# Substitutions in an antibody against an Icd-like protein

The target is the host cell division inhibitor Icd-like protein from Gammaproteobacteria, or possibly one domain of it. The site combines strands, which offer both side chains and backbone groups, with an acidic stretch of helix and nearby loops.

Target sequence: MREQPPTRHRPTLYLVYATPLADGRTVKDTVAARDEDEAYQKARELYPRDRFAVTVYLQSADDD

Starting antibody Fv: VH: QVQLKESGPGLVAPSQSLSITCTVSGFSLDDNVVHWVRQPPGKGLEWLGMMLDEDSKSYNSALKSRLSISKDNSKSQVFLKMNSLQTDDTAMYYCASNPLGLRYIIFYWGQGTSVTVSS VL: DIVMTQSPSSLAMSVGQKVTMNCKSSQSLLRRYDGNNALAWYQQKPGQSPKLLIYFASTRASGVPDRFIGSGSGTDFTLTISSVEAEDLADYFCQQNYRVPLTFGGGTKVEIK

Backbone model:
Amino acid sequence: MREQPPTRHRPTLYLVYATPLADGRTVKDTVAARDEDEAYQKARELYPRDRFAVTVYLQSADDD
Amino acid sequence: QVQLKESGPGLVAPSQSLSITCTVSGFSLDDNVVHWVRQPPGKGLEWLGMMLDEDSKSYNSALKSRLSISKDNSKSQVFLKMNSLQTDDTAMYYCASNPLGLRYIIFYWGQGTSVTVSS
Amino acid sequence: DIVMTQSPSSLAMSVGQKVTMNCKSSQSLLRRYDGNNALAWYQQKPGQSPKLLIYFASTRASGVPDRFIGSGSGTDFTLTISSVEAEDLADYFCQQNYRVPLTFGGGTKVEIK
């Protein structure tokens, strides 16, 4: 049995920028997701709407 | 009073490289993404790429092998490099700003710098 | 890539007339997580760089006159100038900002008779 090639496609990574609604510094984080809707949902689990403004950005999809 | 200003070479010989500097003021590169867009004479707009940080760059896939974007936060500058220029790379080159809170929405554009690729 | 198609390619109107131009995307631009359409409109006057008019399909950017009205959802979008003025002579581009690569429509050239 042979190992798979090291060039196998990685999960898509999304950058998360979370800014406290109360005065504070923007926090940068990363989540893996199939698409942007999933990335945002995962980000909201970490950064609740009542405490943070959240934006997500695609990180690595075009590197392939 | 957000401002972006491009500075480039004007004229480039075919097969050579293009380097353009975008100098920004009125906003922080920590809170904004800078995009690069070009426009051939009399034609539409083509997105070239963007940079969030060194590990978070995205390029137009058709041009990716020829493009590199970098920045220097301490100088408030973003740099575009494009290799192997040909005559159809002749265009106005713009840098433009995108506030991080408004994903991929470009609010402010520089004045543009004209690049002509000719022998 | 998401293809953006604009129509008409050009039009000419007299001052005071209503201008309507259309933009169609090859995929839905509606973001389910916030209910916003990832569609922007830009104005480019002769010899100038583009200027943001509308984002989220219908939200006017600061300082943009009320006569500029963006509408539509999903794949079909419209920019309306309710009463065109001489200063509105420009090319108008739509752009999807749903995902990279960001793509623009081919533009609508508005001329004033």
């Amino acid at each position: 049995m042979r190992e798979q090639p090291p060039t196998r496609h990685r999960p898509t990574l999304y950058l998360v920028y979370a800014t406290p609604l109360a005065d504070g510094r923007t926090v940068k984080d990363t989540v893996a997701a199939r698409d942007e809707d999933e990335a945002y949902q995962k980000a909201r689990e970490l950064y609740p709407r009542d405490r943070f403004a959240v934006t997500v950005y695609l990180q690595s999809a075009d590197d392939d | 009073q957000v401002q972006l200003k491009e500075s480039g070479p004007g004229l480039v010989a075919p097969s050579q490289s293009l380097s353009i500097t975008c100098t920004v003021s009125g906003f922080s590169l920590d809170d904004n993404v800078v995009h690069w867009v070009r426009q051939p004479p009399g034609k539409g707009l083509e997105w070239l790429g963007m940079m969030l940080d060194e590990d978070s760059k995205s390029y137009n896939s058709a041009l990716k092998s020829r493009l590199s974007i970098s920045k220097d936060n301490s100088k408030s500058q973003v740099f575009l490099k494009m290799n192997s220029l040909q005559t159809d790379d002749t265009a106005m080159y713009y840098c433009a700003s995108n506030p991080l809170g408004l994903r991929y929405i470009i609010f402010y554009w520089g004045q543009g710098t004209s690049v002509t690729v000719s022998s | 890539d998401i293809v953006m198609t604009q129509s008409p390619s050009s039009l000419a109107m007299s001052v005071g007339q209503k201008v309507t131009m259309n933009c169609k995307s090859s995929q839905s631009l509606l973001r389910r997580y916030d209910g916003n359409n990832a569609l922007a409109w830009y104005q480019q006057k002769p010899g100038q760089s583009p200027k943001l008019l509308i984002y989220f399909a219908s939200t006017r950017a600061s300082g943009v006159p009320d006569r500029f009205i963006g509408s539509g959802s999903g794949t079909d979008f419209t920019l309306t100038i309710s009463s065109v003025e001489a200063e509105d002579l420009a090319d108008y581009f739509c752009q999807q900002n749903y995902r990279v690569p960001l793509t623009f429509g081919g533009g609508t050239k508005v001329e004033i008779k």

All structures and binding outcomes here come from computation, not measurement. Antibody residues are marked HC or LC for heavy or light chain, numbered sequentially along each; unmarked residues belong to the target.

Initially, CDR-H3 gathers around Y57, CDR-H2 lies against L15, Y17 and Q59, and CDR-L1 faces E36, D37 and Y40 on the helix. Each variant is made from, and compared with, the incumbent, the best design so far.

## HC K57→H

What does histidine do in place of this CDR-H2 lysine? Predicted affinity stays about level, and the incumbent remains. The lysine only grazes Q59, whereas the histidine's backbone hydrogen-bonds to S60. Meanwhile HC K64 stops packing against D63, so gain and loss may cancel.

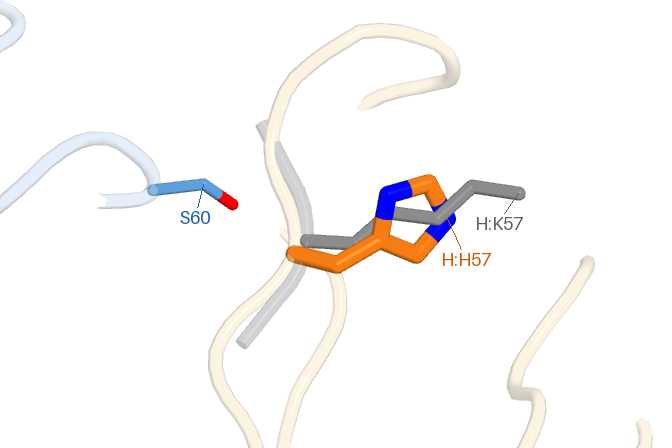
HC K57→H beside S60, with the old side chain gray, the new one orange and the target's residues blue. Only one of the repeated predictions is pictured each time, with dashes for its possible hydrogen bonds; the text counts only contacts that most of the models share.

## HC N98→A + HC R103→P + LC Y33→R

How do two substitutions in CDR-H3 and one in CDR-L1 fare together? The variant is a poorer predicted binder and is dropped.

In the incumbent, HC N98 merely brushes Y57, but HC R103 forms a salt bridge with E36, hydrogen-bonds to the V56 backbone and lies against T55 and Y57. LC Y33 rests on D37 and Y40. The variant cannot be placed reliably. Proline lacks arginine's charge and reach, a plausible cost, though no substitution is isolated.

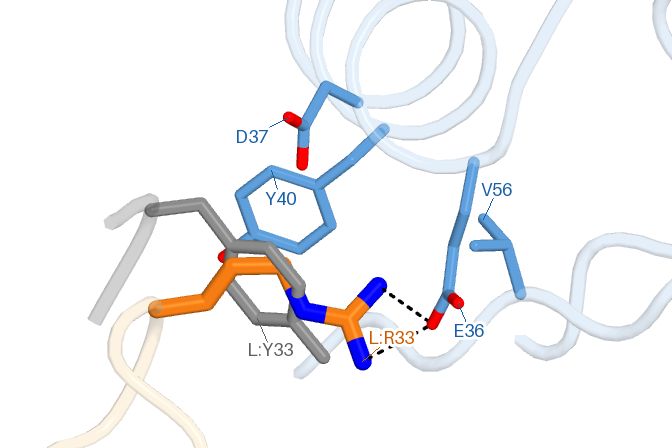
LC Y33→R with target residues E36, D37, Y40 and V56.

## HC N98→R + LC R32→Y + LC Y33→I

What if CDR-H3 gains an arginine while CDR-L1 becomes less polar? Predicted affinity falls, and the incumbent stays. The variant gives up the charge that pairs LC R32 with D37 and the ring that LC Y33 lays against D37 and Y40. A poorer match to the acidic helix is possible, but the new pose is uncertain, and HC R98 could also be responsible.

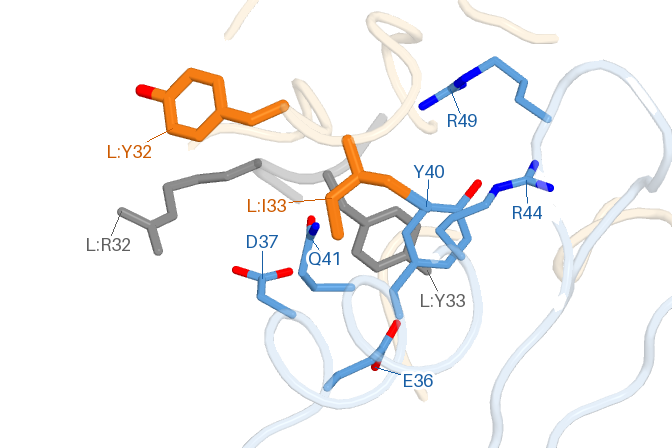
LC Y33→I + LC R32→Y with E36, D37, Y40, Q41, R44 and R49 of the target.

## LC R31→T + LC V100→A

Do shorter side chains in CDR-L1 and CDR-L3 make a difference? By the score, hardly any, and neither is kept. LC R31 forms a salt bridge with E36, while LC V100 scarcely reaches L58. Threonine cannot supply that charge, which suggests the bridge is dispensable, although there is no dependable structure to show how the interface adjusts.

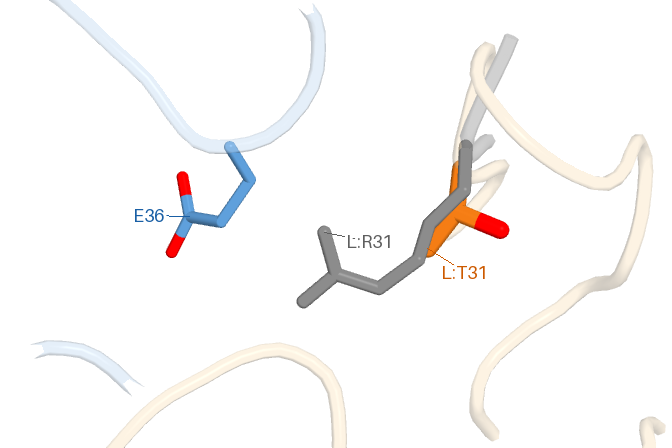
LC R31→T near target E36.

## HC P99→V

What follows when valine replaces the CDR-H3 proline? Expected affinity is essentially unchanged, so proline stays. Its backbone hydrogen bond to Y57 gives way to a glancing contact, while neighbouring HC N98 gains a hydrogen bond to Y57. The loop seems to exchange one bond for another.

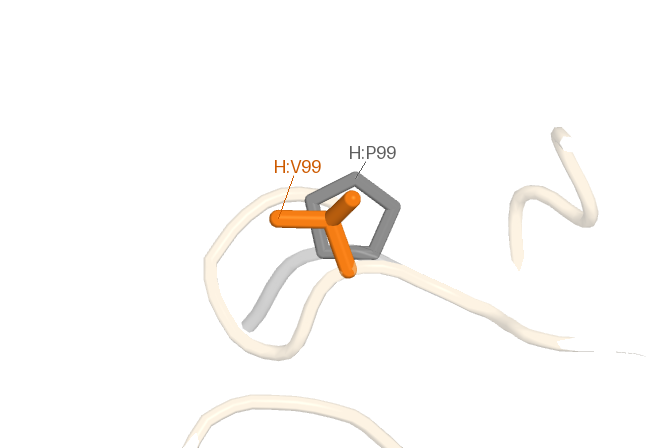
HC P99→V, with no target residue close enough to draw.

## HC L52→F

How does an aromatic ring fare at this CDR-H2 position? It scores about the same and is not adopted. Leucine packs against L15, Y17 and Y57; phenylalanine, though larger, keeps only Y17. Elsewhere HC D55 gains a salt bridge with K28 and HC K64 loses its packing on D63, so contacts shift without evident benefit.

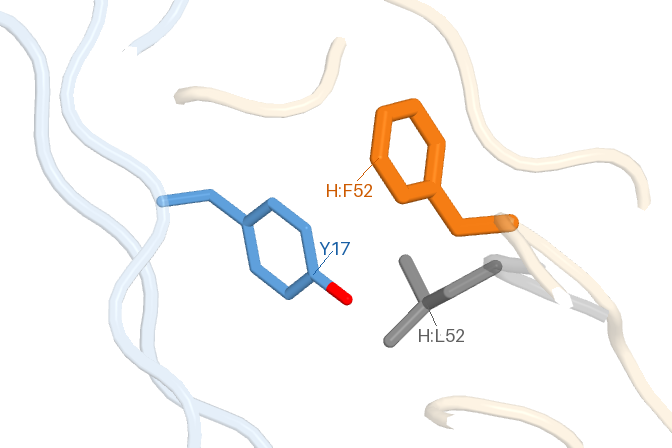
HC L52→F beside Y17, with the old binder laid onto the new pose.

## HC S58→Y + HC L100→I

What comes of a tyrosine in CDR-H2 together with an isoleucine in CDR-H3? This variant is a better predicted binder and becomes the incumbent.

HC S58 barely reaches D62, whereas tyrosine packs against S60 and hydrogen-bonds to the L58 backbone. HC I100 preserves leucine's packing on Y17 and Y57 and its backbone hydrogen bond to Y57. In addition, HC M50 now meets Y57, and the HC K57 backbone bonds to S60. The contacts point toward tyrosine's longer reach, but the two substitutions are not tested apart.

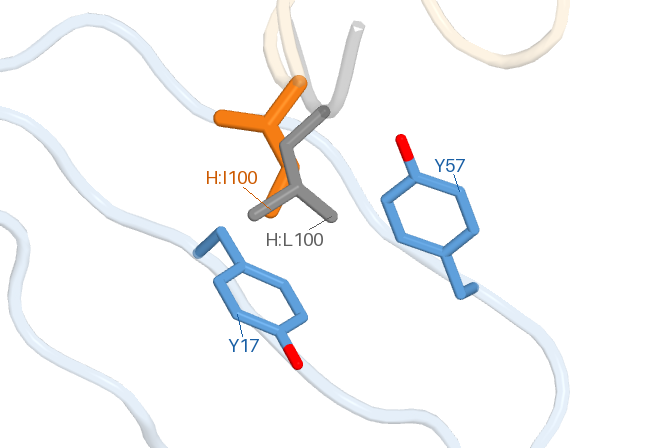
HC L100→I with target Y17 and Y57.

## HC Y58→F + HC I100→N + HC R103→L

What happens when polarity is redistributed across CDR-H2 and CDR-H3? Predicted affinity falls sharply, and the variant is discarded.

Phenylalanine lacks the hydroxyl with which tyrosine can bond to the L58 backbone. Asparagine puts a polar amide where isoleucine meets the rings of Y17 and Y57, and leucine cannot form arginine's salt bridge with E36. Any of these could hurt, and no trustworthy pose is available to distinguish them.

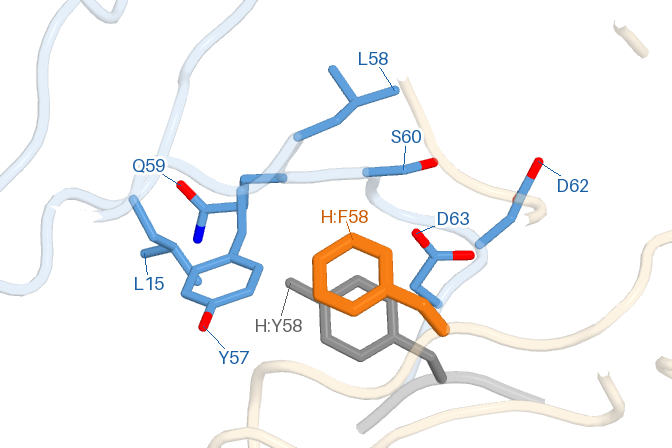
HC Y58→F with L15, Y57, L58, Q59, S60, D62 and D63 of the target.

## HC L52→V

And if this CDR-H2 leucine shrinks to valine? The prediction barely moves, and leucine is retained. Valine keeps Y17 and Y57 but loses L15, while HC D55 and HC S56 gain hydrogen bonds to the backbones of S60 and L58, respectively. With leucine, phenylalanine and valine all comparable, the position appears tolerant of hydrophobic side chains of different sizes.

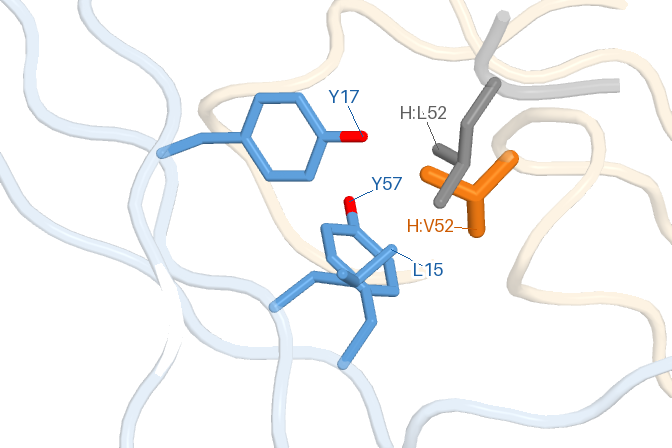
HC L52→V with target L15, Y17 and Y57.

## HC S56→N

Does exchanging a hydroxyl for an amide matter here in CDR-H2? The substitution is expected to enhance affinity greatly, and it is carried forward.

Serine only skims L15. Asparagine packs against it and hydrogen-bonds to both the backbone and the side chain of S60, while the HC D55 backbone also bonds to S60. The longer amide can donate and accept hydrogen bonds, which probably suits this target loop. These gains apparently outweigh the loss of HC L52 packing on Y17 and of the salt bridge between HC D53 and K28.

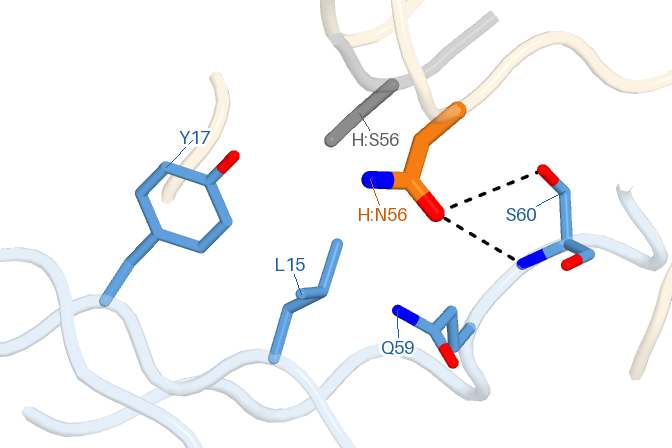
HC S56→N with target L15, Y17, Q59 and S60.

## HC Y58→V + HC I100→D

What of valine in CDR-H2 combined with aspartate in CDR-H3? The pair is far inferior by the score and is set aside.

In the incumbent, HC Y58 bonds to the backbones of L58 and S60 and lies against Q59 and S60. Valine has neither that reach nor a hydroxyl. Aspartate brings a charge, costly to bury, to the position facing Y17 and Y57. Both explanations are inferences, since the variant's placement is unresolved.

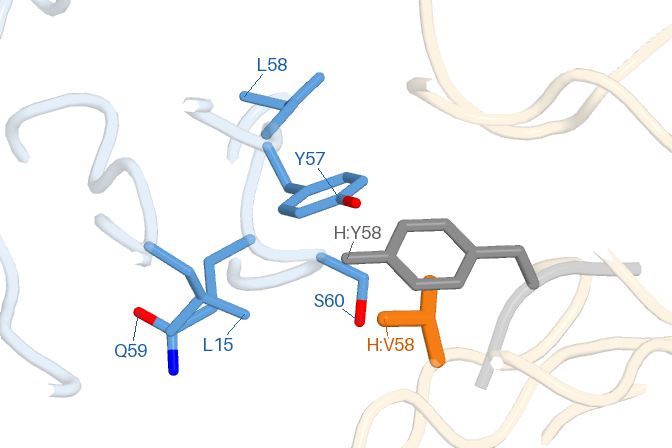
HC Y58→V with target L15, Y57, L58, Q59 and S60.

## HC Y58→E + HC Y104→P

How does the design respond when a tyrosine is replaced in both CDR-H2 and CDR-H3? It becomes a much poorer predicted binder, so both tyrosines stay.

Glutamate makes only slight contact with L58 and S60, and proline hardly meets Y57, against which HC Y104 packs. HC D55, HC N56 and HC K57 each lose a hydrogen bond to S60. New bonds from HC D31 to T26 and renewed HC L52 packing on Y17 do not appear to compensate. The disruption thus extends beyond the substituted residues.

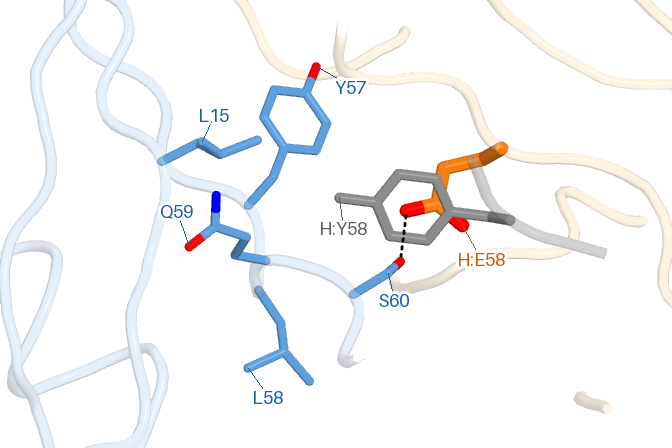
HC Y58→E with target L15, Y57, L58, Q59 and S60.

## LC R32→S

What is the effect of serine in place of this CDR-L1 arginine? Predicted affinity holds steady, and the incumbent is unchanged. Arginine packs against D37 and forms a salt bridge with it; serine hydrogen-bonds to the same residue. A small polar partner seems sufficient for this aspartate.

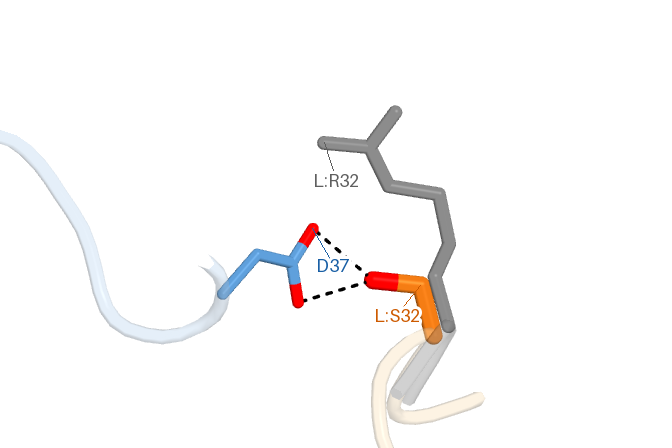
LC R32→S beside target D37.

## HC Y58→G

What if this CDR-H2 position becomes glycine, with nothing else altered? That is expected to reduce affinity severely, and tyrosine is kept. Glycine has no side chain to pack on Q59 and S60 or reach the backbones of L58 and S60, and no reliable pose emerges. This variant isolates the position's importance in the incumbent, though added loop flexibility may contribute alongside the missing contacts.

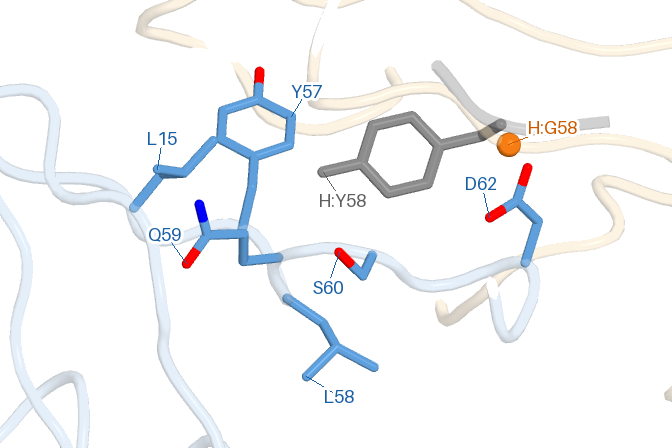
HC Y58→G with target L15, Y57, L58, Q59, S60 and D62.

## LC N97→T

Does threonine for asparagine in CDR-L3 shift the outcome? Predicted affinity rises, making this the new incumbent. Neither residue has a steady contact with the target, so the contacts do not explain the gain.

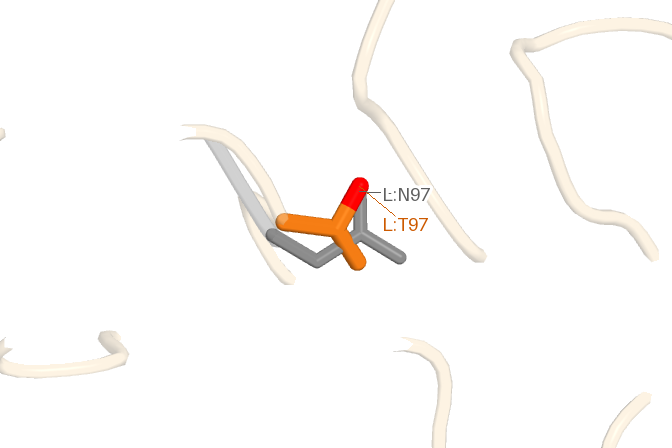
LC N97→T, with no target residue near enough to draw.

## HC N56→V + LC Y33→G

Where do valine in CDR-H2 and glycine in CDR-L1 leave the design? It is greatly inferior by the score, and neither substitution is retained.

Valine cannot reproduce asparagine's side-chain hydrogen bonds to S60 and only brushes L15, L58 and Q59. Glycine trades tyrosine's hydrogen bond to E36 and packing on E36, D37 and Y40 for faint contacts. HC M50 also loses its packing on Y57, and HC Y58 loses its Q59 packing and S60 backbone bond. LC R31 gains a salt bridge with E36 and packing on Y40, apparently too little in return. Two regions change at once, so the loss cannot be apportioned.

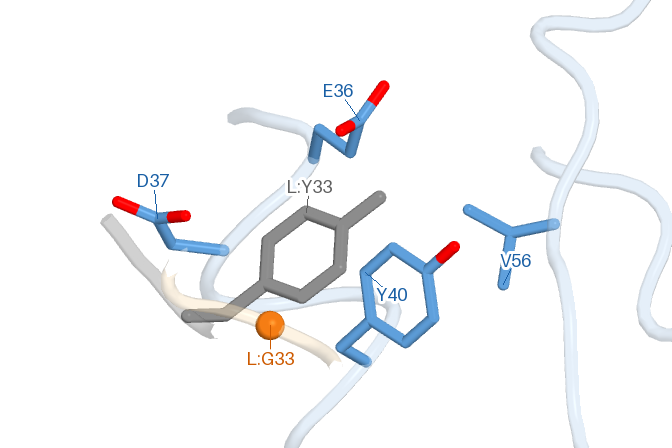
LC Y33→G with target E36, D37, Y40 and V56.

## HC G101→Q + HC I106→L + LC R32→S

What results when two CDR-H3 substitutions accompany the CDR-L1 serine? The variant is superior by the score, and all three are carried forward.

HC G101 offers just a backbone hydrogen bond to T55. Glutamine keeps it, packs against T19, A53 and V54, and hydrogen-bonds to the backbones of Y17, V54 and T55 and the side chains of T19 and T55. A long, neutral amide plausibly suits these polar groups on the strands. Neither HC I106 nor HC L106 steadily touches the target, LC S32 again replaces the D37 salt bridge with a hydrogen bond, and HC D53 regains its bridge to K28. Glutamine is the likeliest contributor, but it is not tested alone.

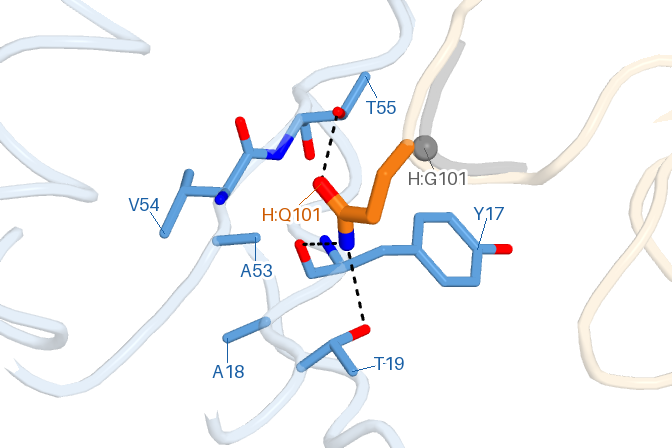
HC G101→Q with target Y17, A18, T19, A53, V54 and T55.

## The resulting design

This last variant is the best overall and a far better predicted binder than the start, with a confidently modelled interface. It carries HC S56→N + HC S58→Y + HC L100→I + HC G101→Q + HC I106→L + LC R32→S + LC N97→T.

Final sequence: VH: QVQLKESGPGLVAPSQSLSITCTVSGFSLDDNVVHWVRQPPGKGLEWLGMMLDEDNKYYNSALKSRLSISKDNSKSQVFLKMNSLQTDDTAMYYCASNPIQLRYILFYWGQGTSVTVSS VL: DIVMTQSPSSLAMSVGQKVTMNCKSSQSLLRSYDGNNALAWYQQKPGQSPKLLIYFASTRASGVPDRFIGSGSGTDFTLTISSVEAEDLADYFCQQTYRVPLTFGGGTKVEIK

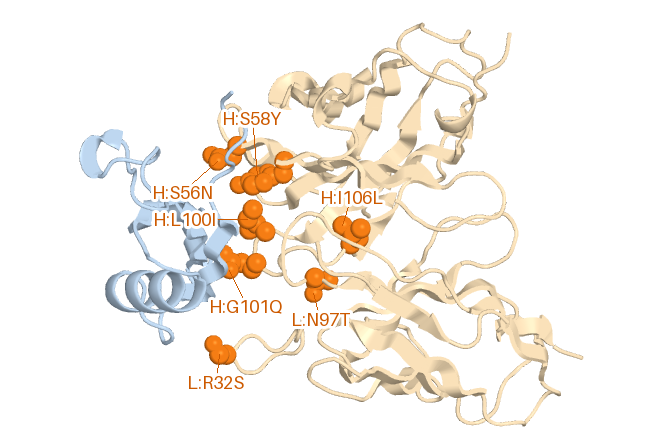
The whole final complex, with the target pale blue, the binder pale orange and side chains that differ from the start as orange spheres.

## What does this target want from a binder?

The predictions favor side chains that both pack and hydrogen-bond to the target's backbone. The firmest evidence is in CDR-H2, for the amide of HC N56 against L15 and S60 and the ring and hydroxyl of HC Y58 along L58 to S60.

Combined substitutions give less direct support for the rest: hydrophobic HC I100 against Y17 and Y57, the long amide of HC Q101 near T19 and T55, positive HC R103 at E36, aromatic HC Y104 on Y57, and aromatic LC Y33 on the helix. LC T97 is favored without an evident contact. There is latitude in the size of HC L52, and LC S32 serves about as well as arginine.

The predictions argue against removing the HC Y58 side chain, and against combinations that make HC I100 polar or charged, replace HC R103 or HC Y104 with proline, or take away the HC N56 amide or the LC Y33 ring.